# Antibody Fv variants against a Sphingomonas phage tail assembly protein

The target was a phage tail assembly protein from an unclassified Sphingomonas.

Target sequence: MKTTTFTLQSAISAASTIVHEAGTVIIIRQPKAGELRGLSTNPLIQGDYTALETLAPRITQPRLEKQHIAEMDPADLTQLHLEVLDFLLPSAAKQALSPTE

Starting heavy chain (HC) and light chain (LC), each numbered sequentially: VH: DVQLQESGPSLVKPSQTLSLTCSVTGDSITDTFWSWIRKFPGNRLEYMGYVNYKTPPLYNPSLKSRISITRDTSKNQYYLDLNSVTTEDTATYYCANFEFDYWGQGTLVTVSA VL: DIVLTQSPATLSVTPGNSVSLSCRASQSIYDDLHWYQQKSHESPRLLIKFADELESGIPSRFSGSGSGTDFTLSINSVETEDFGMYFCQQNYNLLVTFGGGTKLEIK

The two are predicted to dock like this:
């Protein structure tokens, strides 16, 4: 099964307790079709917050719960989005979504 | 299909380094995560850690700085080194993929004077 | 560390009867709980992933339930091939932990 990772730049806190320290590795597993149920491809490609918040808990280790995602530094959330895109799109489609657009 | 096979010595003396090899066939280790697990007498399982392609290895804190997990992608192998062993390190050692749906056969390593 | 406590340690059953095995987590792990069978002289075999998802190739007499802290593996109509050790395992965080196991043996 295919995985990817990113490393948190900033700690994530919940209820005034650090849940994940900066430097924590987040492993992201390739979503199976069932894990995409109820989600549209276009919002995920666009980085829609609600779509990412729904998908991420299903495919992350350590699990990023809804309240953890709400507390993520924006740069870390962007990295999460980029890793999800890596799973959703073939190489040619990834180039079409390049930031130079 | 993916197959994993552990190899190494079956007997190690206290204070020595236990070194094991996991040979992987049917898949490349280049872009994925690979784990070591051990089972003690009495059937307790302990996750030892993983190695991957992108980040430093993860090690169980209970093993402190005694453990090293490394890989050689040209041989499609990954390795366990456990330093300063004691009789408490006697166990069956398994290699496994990240999802734990493929396991090696297991190799019993006895630490005895 | 997340501690998984399995009970009972040993469960004796007559083939044909049904059993339930318990796994309790020291904190909520949502559904990040997986079940394995290990027979004598074999490697562990994945049975159930994410609390209730039956692994491909596993007989339908196996099922899992629970979420949060309390989880159950159920075996309907135990067969002689089912005797052995059963382990739960969590992957809620990076450091994976296993339960202490339940030995299923013939009564």
């Amino acid at each position: 099964m295919k995985t990817t990772t990113f490393t948190l730049q900033s700690a994530i806190s919940a209820a005034s307790t650090i849940v994940h320290e900066a430097g924590t590795v987040i492993i992201i597993r390739q979503p199976k079709a069932g894990e995409l149920r109820g989600l549209s491809t276009n919002p995920l490609i666009q980085g829609d917050y609600t779509a990412l918040e729904t998908l991420a808990p299903r495919i992350t280790q350590p699990r990023l719960e809804k309240q953890h995602i709400a507390e993520m530094d924006p740069a870390d959330l962007t990295q999460l989005h980029l890793e999800v895109l890596d799973f959703l799109l073939p190489s040619a489609a990834k180039q079409a979504l390049s930031p130079t657009e | 299909d993916v197959q994993l096979q552990e190899s190494g010595p079956s007997l190690v003396k206290p204070s020595q380094t236990l070194s094991l090899t996991c040979s992987v066939t049917g898949d490349s280790i280049t872009d994925t995560f690979w784990s070591w697990i051990r089972k003690f007498p009495g059937n307790r399982l302990e996750y030892m850690g993983y190695v991957n392609y992108k980040t430093p290895p993860l090690y169980n804190p209970s093993l402190k700085s005694r453990i090293s997990i490394t890989r050689d992608t040209s041989k499609n192998q990954y390795y366990l080194d456990l330093n300063s062993v004691t009789t408490e390190d006697t166990a069956t050692y398994y290699c496994a993929n990240f999802e734990f749906d493929y396991w090696g056969q297991g190799t019993l390593v006895t630490v005895s004077a | 560390d997340i501690v998984l406590t399995q009970s009972p340690a040993t469960l004796s059953v007559t083939p044909g009867n049904s059993v339930s095995l318990s796994c309790r987590a020291s904190q909520s792990i949502y559904d990040d709980l997986h079940w394995y069978q290990q027979k004598s002289h074999e490697s562990p075999r994945l049975l159930i992933k994410f609390a209730d998802e039956l692994e491909s190739g596993i007989p339908s007499r196996f099922s899992g339930s629970g979420s949060g802290t309390d989880f159950t593996l159920s075996i309907n109509s135990v067969e002689t091939e089912d005797f052995g050790m059963y382990f739960c395992q969590q992957n809620y965080n990076l450091l994976v932990t296993f339960g202490g196991g339940t030995k299923l043996e013939i009564k």

All structures were generated by a model, and all binding effects were predicted by scoring them rather than measured.

## The light-chain loops at target R63 and E65

The first variant combined LC D32→Y, Y92→D and N93→H, and ranked far lower than the start. LC D32 had formed a salt bridge with target R63, LC Y92 had hydrogen-bonded to target R63 and E65, and the LC N93 backbone had bonded to target Q61. The variant could not be placed reliably. Removing an acid beside the arginine while adding one near the glutamate may have spoiled the charge match.

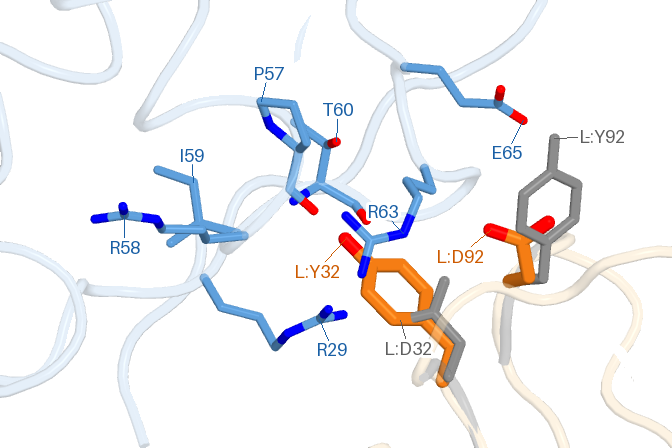
LC D32→Y and Y92→D laid onto the earlier pose near target R29, R63 and E65, with old side chains gray, new ones orange and target residues blue. These views use one predicted model apiece and draw its polar contacts as dashes; the discussion ignores those that don't recur across predictions.

With LC Y30→S and D32→I, the design was far less likely to bind, by the model. Serine lacked the ring that LC Y30 had laid against target R63 and E65, and isoleucine could not replace the LC D32 salt bridge. Either loss could have mattered, but no dependable pose emerged.

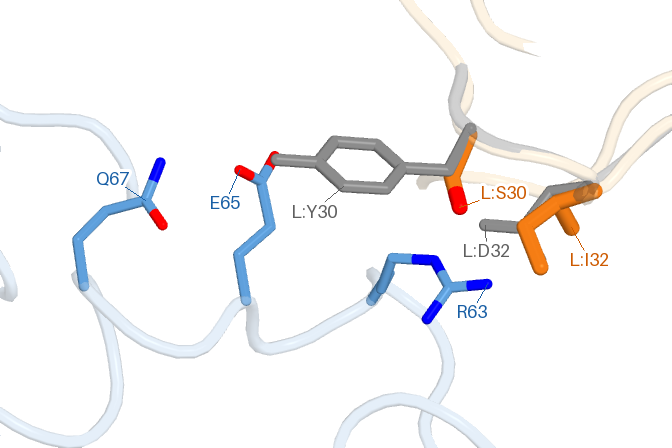
LC Y30→S and D32→I laid onto the earlier pose beside target R63, E65 and Q67.

## The heavy chain on the target strands, and the light-chain flank

HC Y53→V with LC F50→L and V96→I was far inferior by the score. LC F50 had rested against target R29, while HC Y53 had only grazed target T3 to T5, as LC V96 had target Q61. Two rings gave way to smaller side chains, possibly costing contact surface, though the new placement was too uncertain to tell.

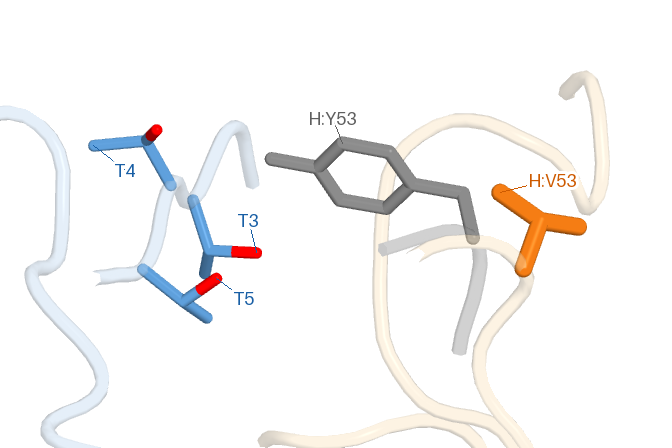
HC Y53→V beside target T3, T4 and T5.

The modelled interaction became much weaker with HC T32→D, HC F33→V and LC Y30→S. HC T32 had had no stable partner, but HC F33 had covered target T5 and I27, a patch that valine may have been too short to span. The LC Y30 ring was also gone, and the model settled on no clear arrangement.

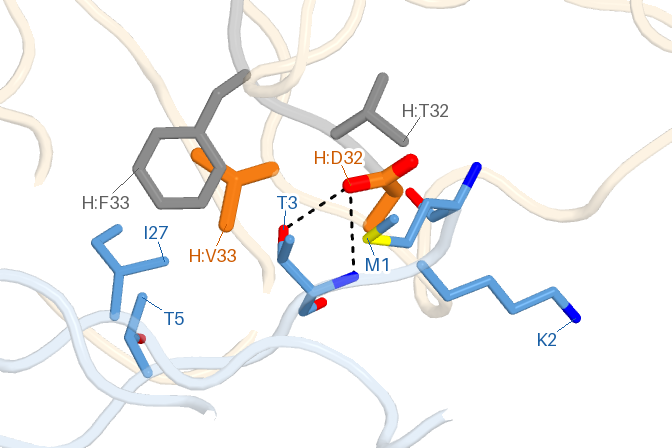
HC F33→V and T32→D near target M1, T3, T5 and I27.

HC F98→L with LC E53→R ranked higher than the start and became the running best. HC F98 had contacted target T3, I27 and Q61, whereas leucine kept only the hydrophobic contact with I27. LC E53 had made no lasting contact, but arginine reached target E35 in a salt bridge, despite lying near the positive target R37. That new charge pair was a plausible source of the gain, although neither substitution was tested alone.

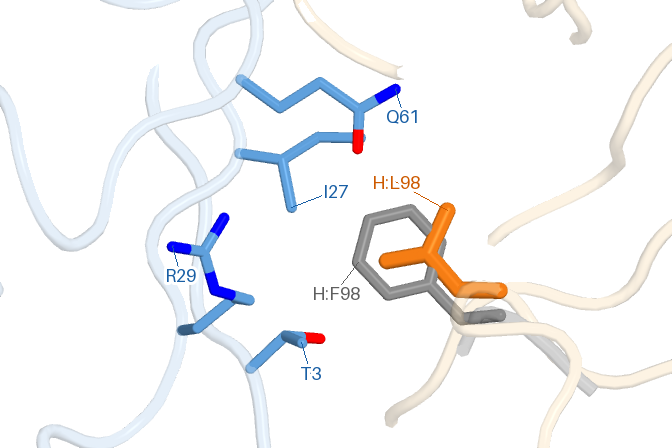
HC F98→L among target T3, I27, R29 and Q61.

Adding HC T32→W, LC D31→E and LC F50→D was computed to be unfavorable. The tryptophan found target M1, neighboring HC residues gained contacts with target T3 and T4, and LC E31 kept the salt bridge to target R63. However, LC D50 gave up the ring contact with target R29 and put a negative charge near target E35, while the LC R53 salt bridge disappeared. These electrostatic costs probably outweighed the gains.

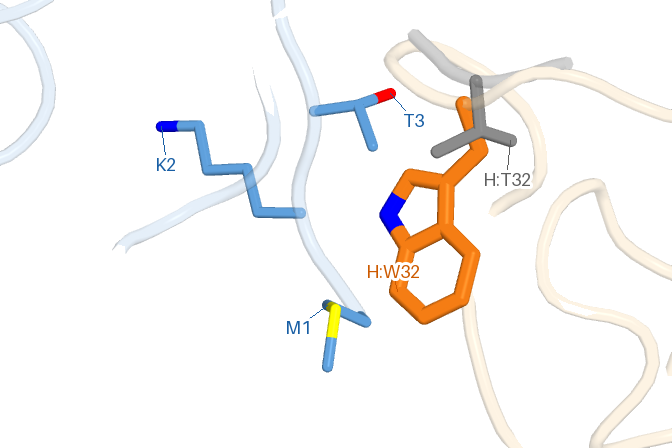
HC T32→W next to target M1, K2 and T3.

## Around the target loop from Q61 to E65

LC D32→E with L94→I ranked far below the running best. LC D32 had paired with target R63, and LC L94 had nestled among target V25, I27, Q61 and P62. Both substitutions preserved the chemistry, yet no trustworthy pose remained. Altered reach or branching may have mattered, but the contacts did not explain so large a drop.

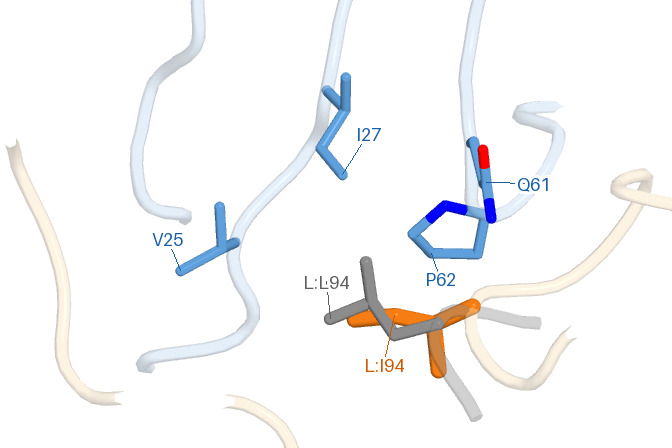
LC L94→I among target V25, I27, Q61 and P62.

A variant carrying LC D31→R, F50→D and N91→Q was much less likely to bind, by the model. The original residues had met target R63, R29 and Q61, respectively. The new contacts could not be determined, but turning an acidic partner of target R63 into another arginine would be expected to replace attraction with repulsion.

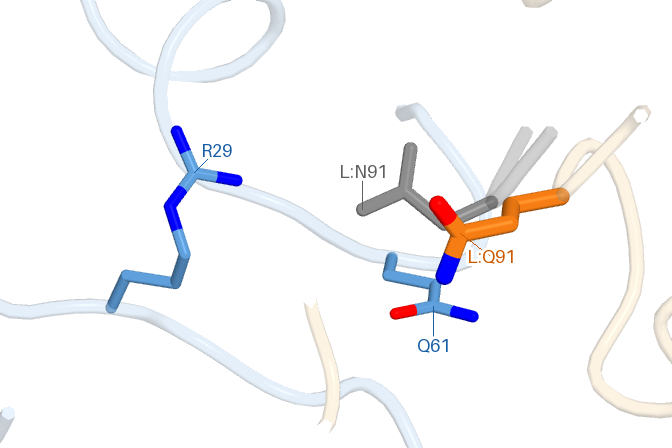
LC N91→Q near target R29 and Q61.

HC Y53→W with LC Y30→F and N91→S was superior by the score, and all three were carried forward. HC W53 lay against target T5, as tyrosine had. LC F30 stayed against target R63 and E65 without the hydrogen bond to E65, suggesting that the hydroxyl was dispensable. The smaller LC S91 only brushed target Q61, and LC L94 lost its contact there. These changes offered no clear reason for the gain.

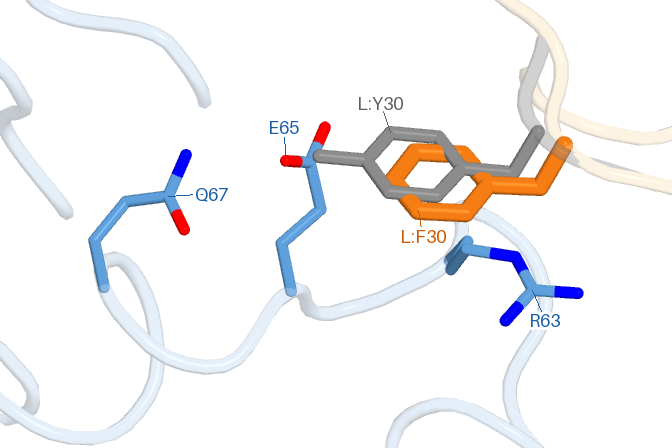
LC Y30→F beside target R63, E65 and Q67.

Combining the reversion HC L98→F with LC D32→E made the modelled interaction far weaker. HC L98 had touched target I27 and LC D32 had bridged to target R63, but the variant had no reliable placement. Phenylalanine had been accommodated in the starting design, so suspicion fell more on glutamate, whose extra carbon may have misaligned the salt bridge.

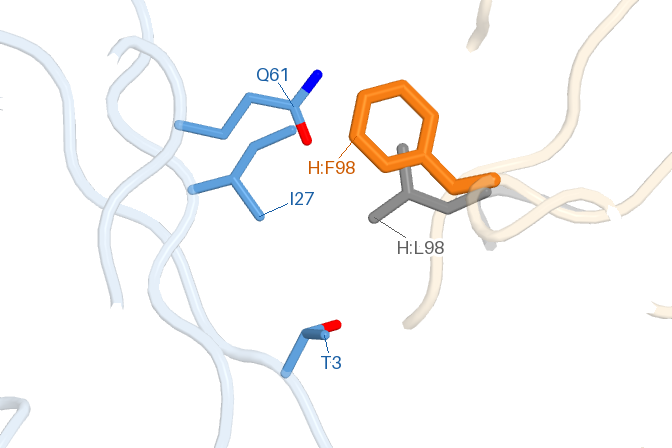
HC L98→F laid onto the earlier pose near target T3, I27 and Q61.

LC R53→L, S91→D and N93→S together were computed to be strongly unfavorable. Leucine could not keep the salt bridge to target E35. The other two positions had bordered target Q61, where a new aspartate might have been costly to bury. The pose was too uncertain to separate these possibilities.

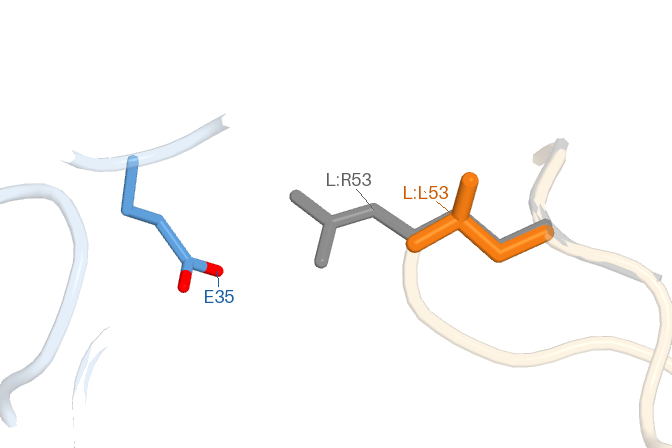
LC R53→L laid onto the earlier pose opposite target E35.

The pair LC Y92→H and L94→N ranked much lower. LC Y92 had held target R63 and E65 through packing and hydrogen bonds, whereas histidine bonded to the backbone of target V19. LC N94 hydrogen-bonded to target V25 but lacked leucine's contacts with target I27 and P62. The LC R53 salt bridge vanished too, suggesting that the light chain had shifted away from its earlier seat.

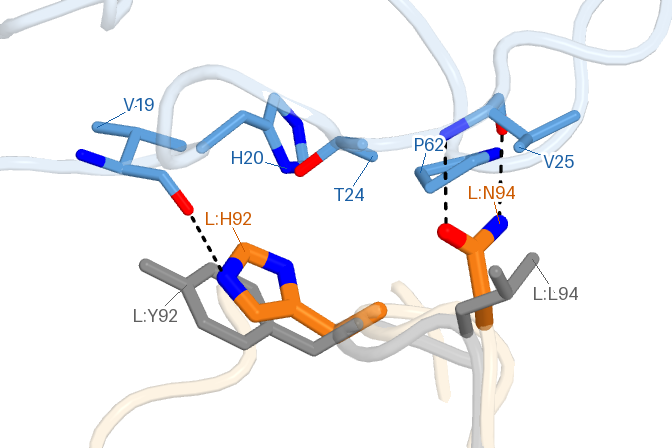
LC Y92→H and L94→N near target V19, V25 and P62, with the old binder laid onto the new pose.

## The target face from T3 to R29 and its neighbors

HC T55→N with LC F30→N and D31→W proved far inferior by the score. HC N55 kept the contact with target V25 and added a hydrogen bond to target T5, while LC N30 bonded to target E65. However, LC W31 could only lean against target R63 where aspartate had paired with its charge, and HC W53 and K54 lost their packing against target T5. The new hydrogen bonds apparently did not compensate.

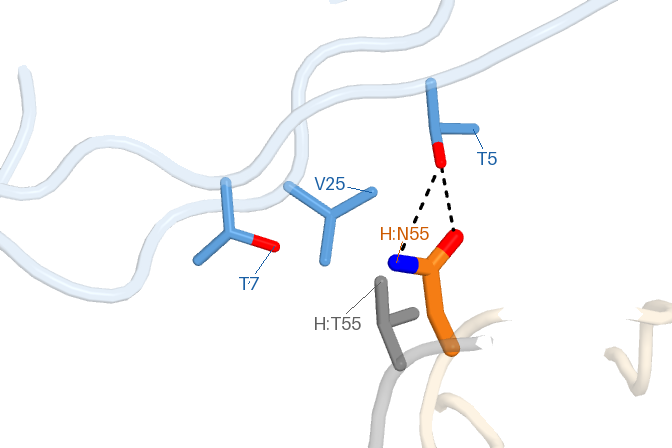
HC T55→N beside target T5, T7 and V25.

With HC D31→N, HC E99→D and LC L94→K, the modelled interaction grew stronger, giving a new running best. HC N31 made a backbone-to-backbone hydrogen bond with target T3, where aspartate had had no consistent contact. HC D99 exchanged glutamate's contact with target M1 for a salt bridge to target R29. HC T32 also bonded to target T3, and HC F33 extended over target T3 and V25. LC K94 only skimmed the target, giving up leucine's hydrophobic contacts, and LC F50 left target R29. A closer heavy-chain fit seemed to outweigh those losses, though no single substitution could be credited.

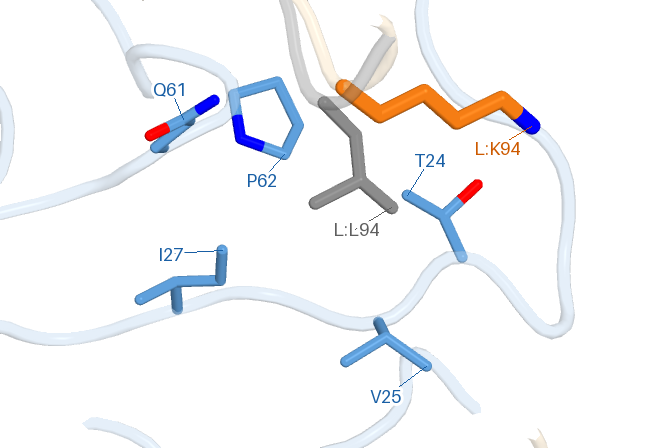
LC L94→K near target T24, V25, I27, Q61 and P62.

HC D27→E, HC F33→Q and LC F30→Q left the design far less likely to bind, by the model. HC E27 came just within reach of target M1. HC Q33 hydrogen-bonded to target T3 and still touched I27, but lost the ring's coverage of T5 and V25, and HC W53 and K54 lost packing nearby. LC Q30 bonded to target E65 but no longer lay against R63. Polar contacts again appeared to be a poor exchange for aromatic surface.

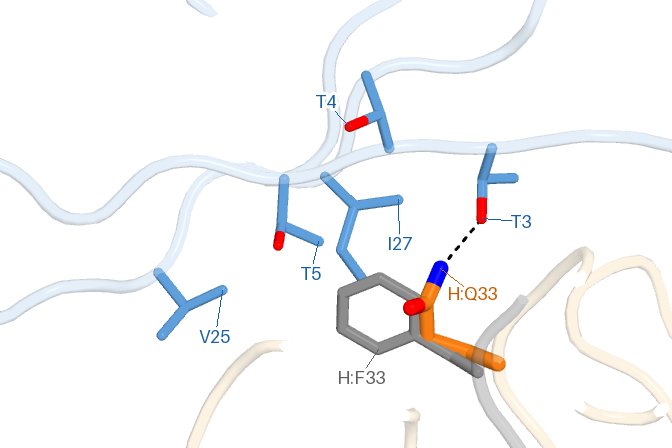
HC F33→Q among target T3, T5, V25 and I27.

## The whole interface

The best design overall carried HC D31→N, Y53→W, F98→L and E99→D, with LC Y30→F, E53→R, N91→S and L94→K. It ranked far higher than the start, and its interface was predicted with confidence.

Final sequence: VH: DVQLQESGPSLVKPSQTLSLTCSVTGDSITNTFWSWIRKFPGNRLEYMGYVNWKTPPLYNPSLKSRISITRDTSKNQYYLDLNSVTTEDTATYYCANLDFDYWGQGTLVTVSA VL: DIVLTQSPATLSVTPGNSVSLSCRASQSIFDDLHWYQQKSHESPRLLIKFADRLESGIPSRFSGSGSGTDFTLSINSVETEDFGMYFCQQSYNKLVTFGGGTKLEIK

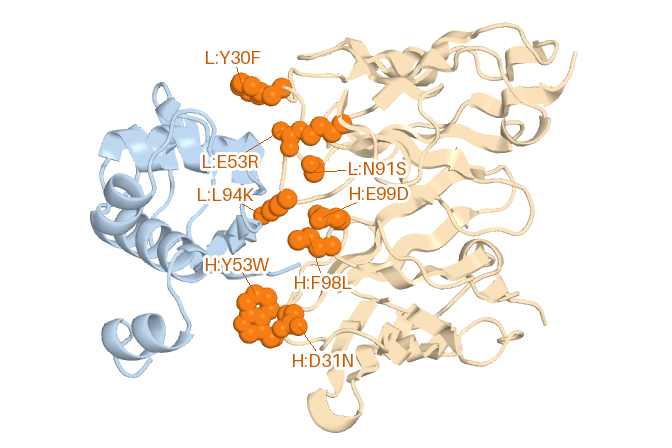
The final complex, with the target pale blue, the binder pale orange and side chains that differ from the start as orange spheres.

On the target strands, the predictions favored broad nonpolar coverage: an aromatic HC F33 over target T3, T5, V25 and I27, HC W53 against target T4 and T5, and HC L98 against target I27. Hydrogen bonds from HC N31, T32 and K54 to target T3 and T5 bordered this patch.

At the target loop, they favored short acids, LC D31 and D32, paired with target R63 and flanked by the rings of LC F30 and Y92. Complementary charges completed the site, with LC R53 facing target E35 and HC D99 facing target R29.

The predictions argued against replacing LC D32, even with glutamate, removing the acid at LC D31, putting an acid at LC position 50 near target E35, or trading the central rings for smaller or polar side chains. Because every variant combined substitutions, these preferences for individual positions remained inferences.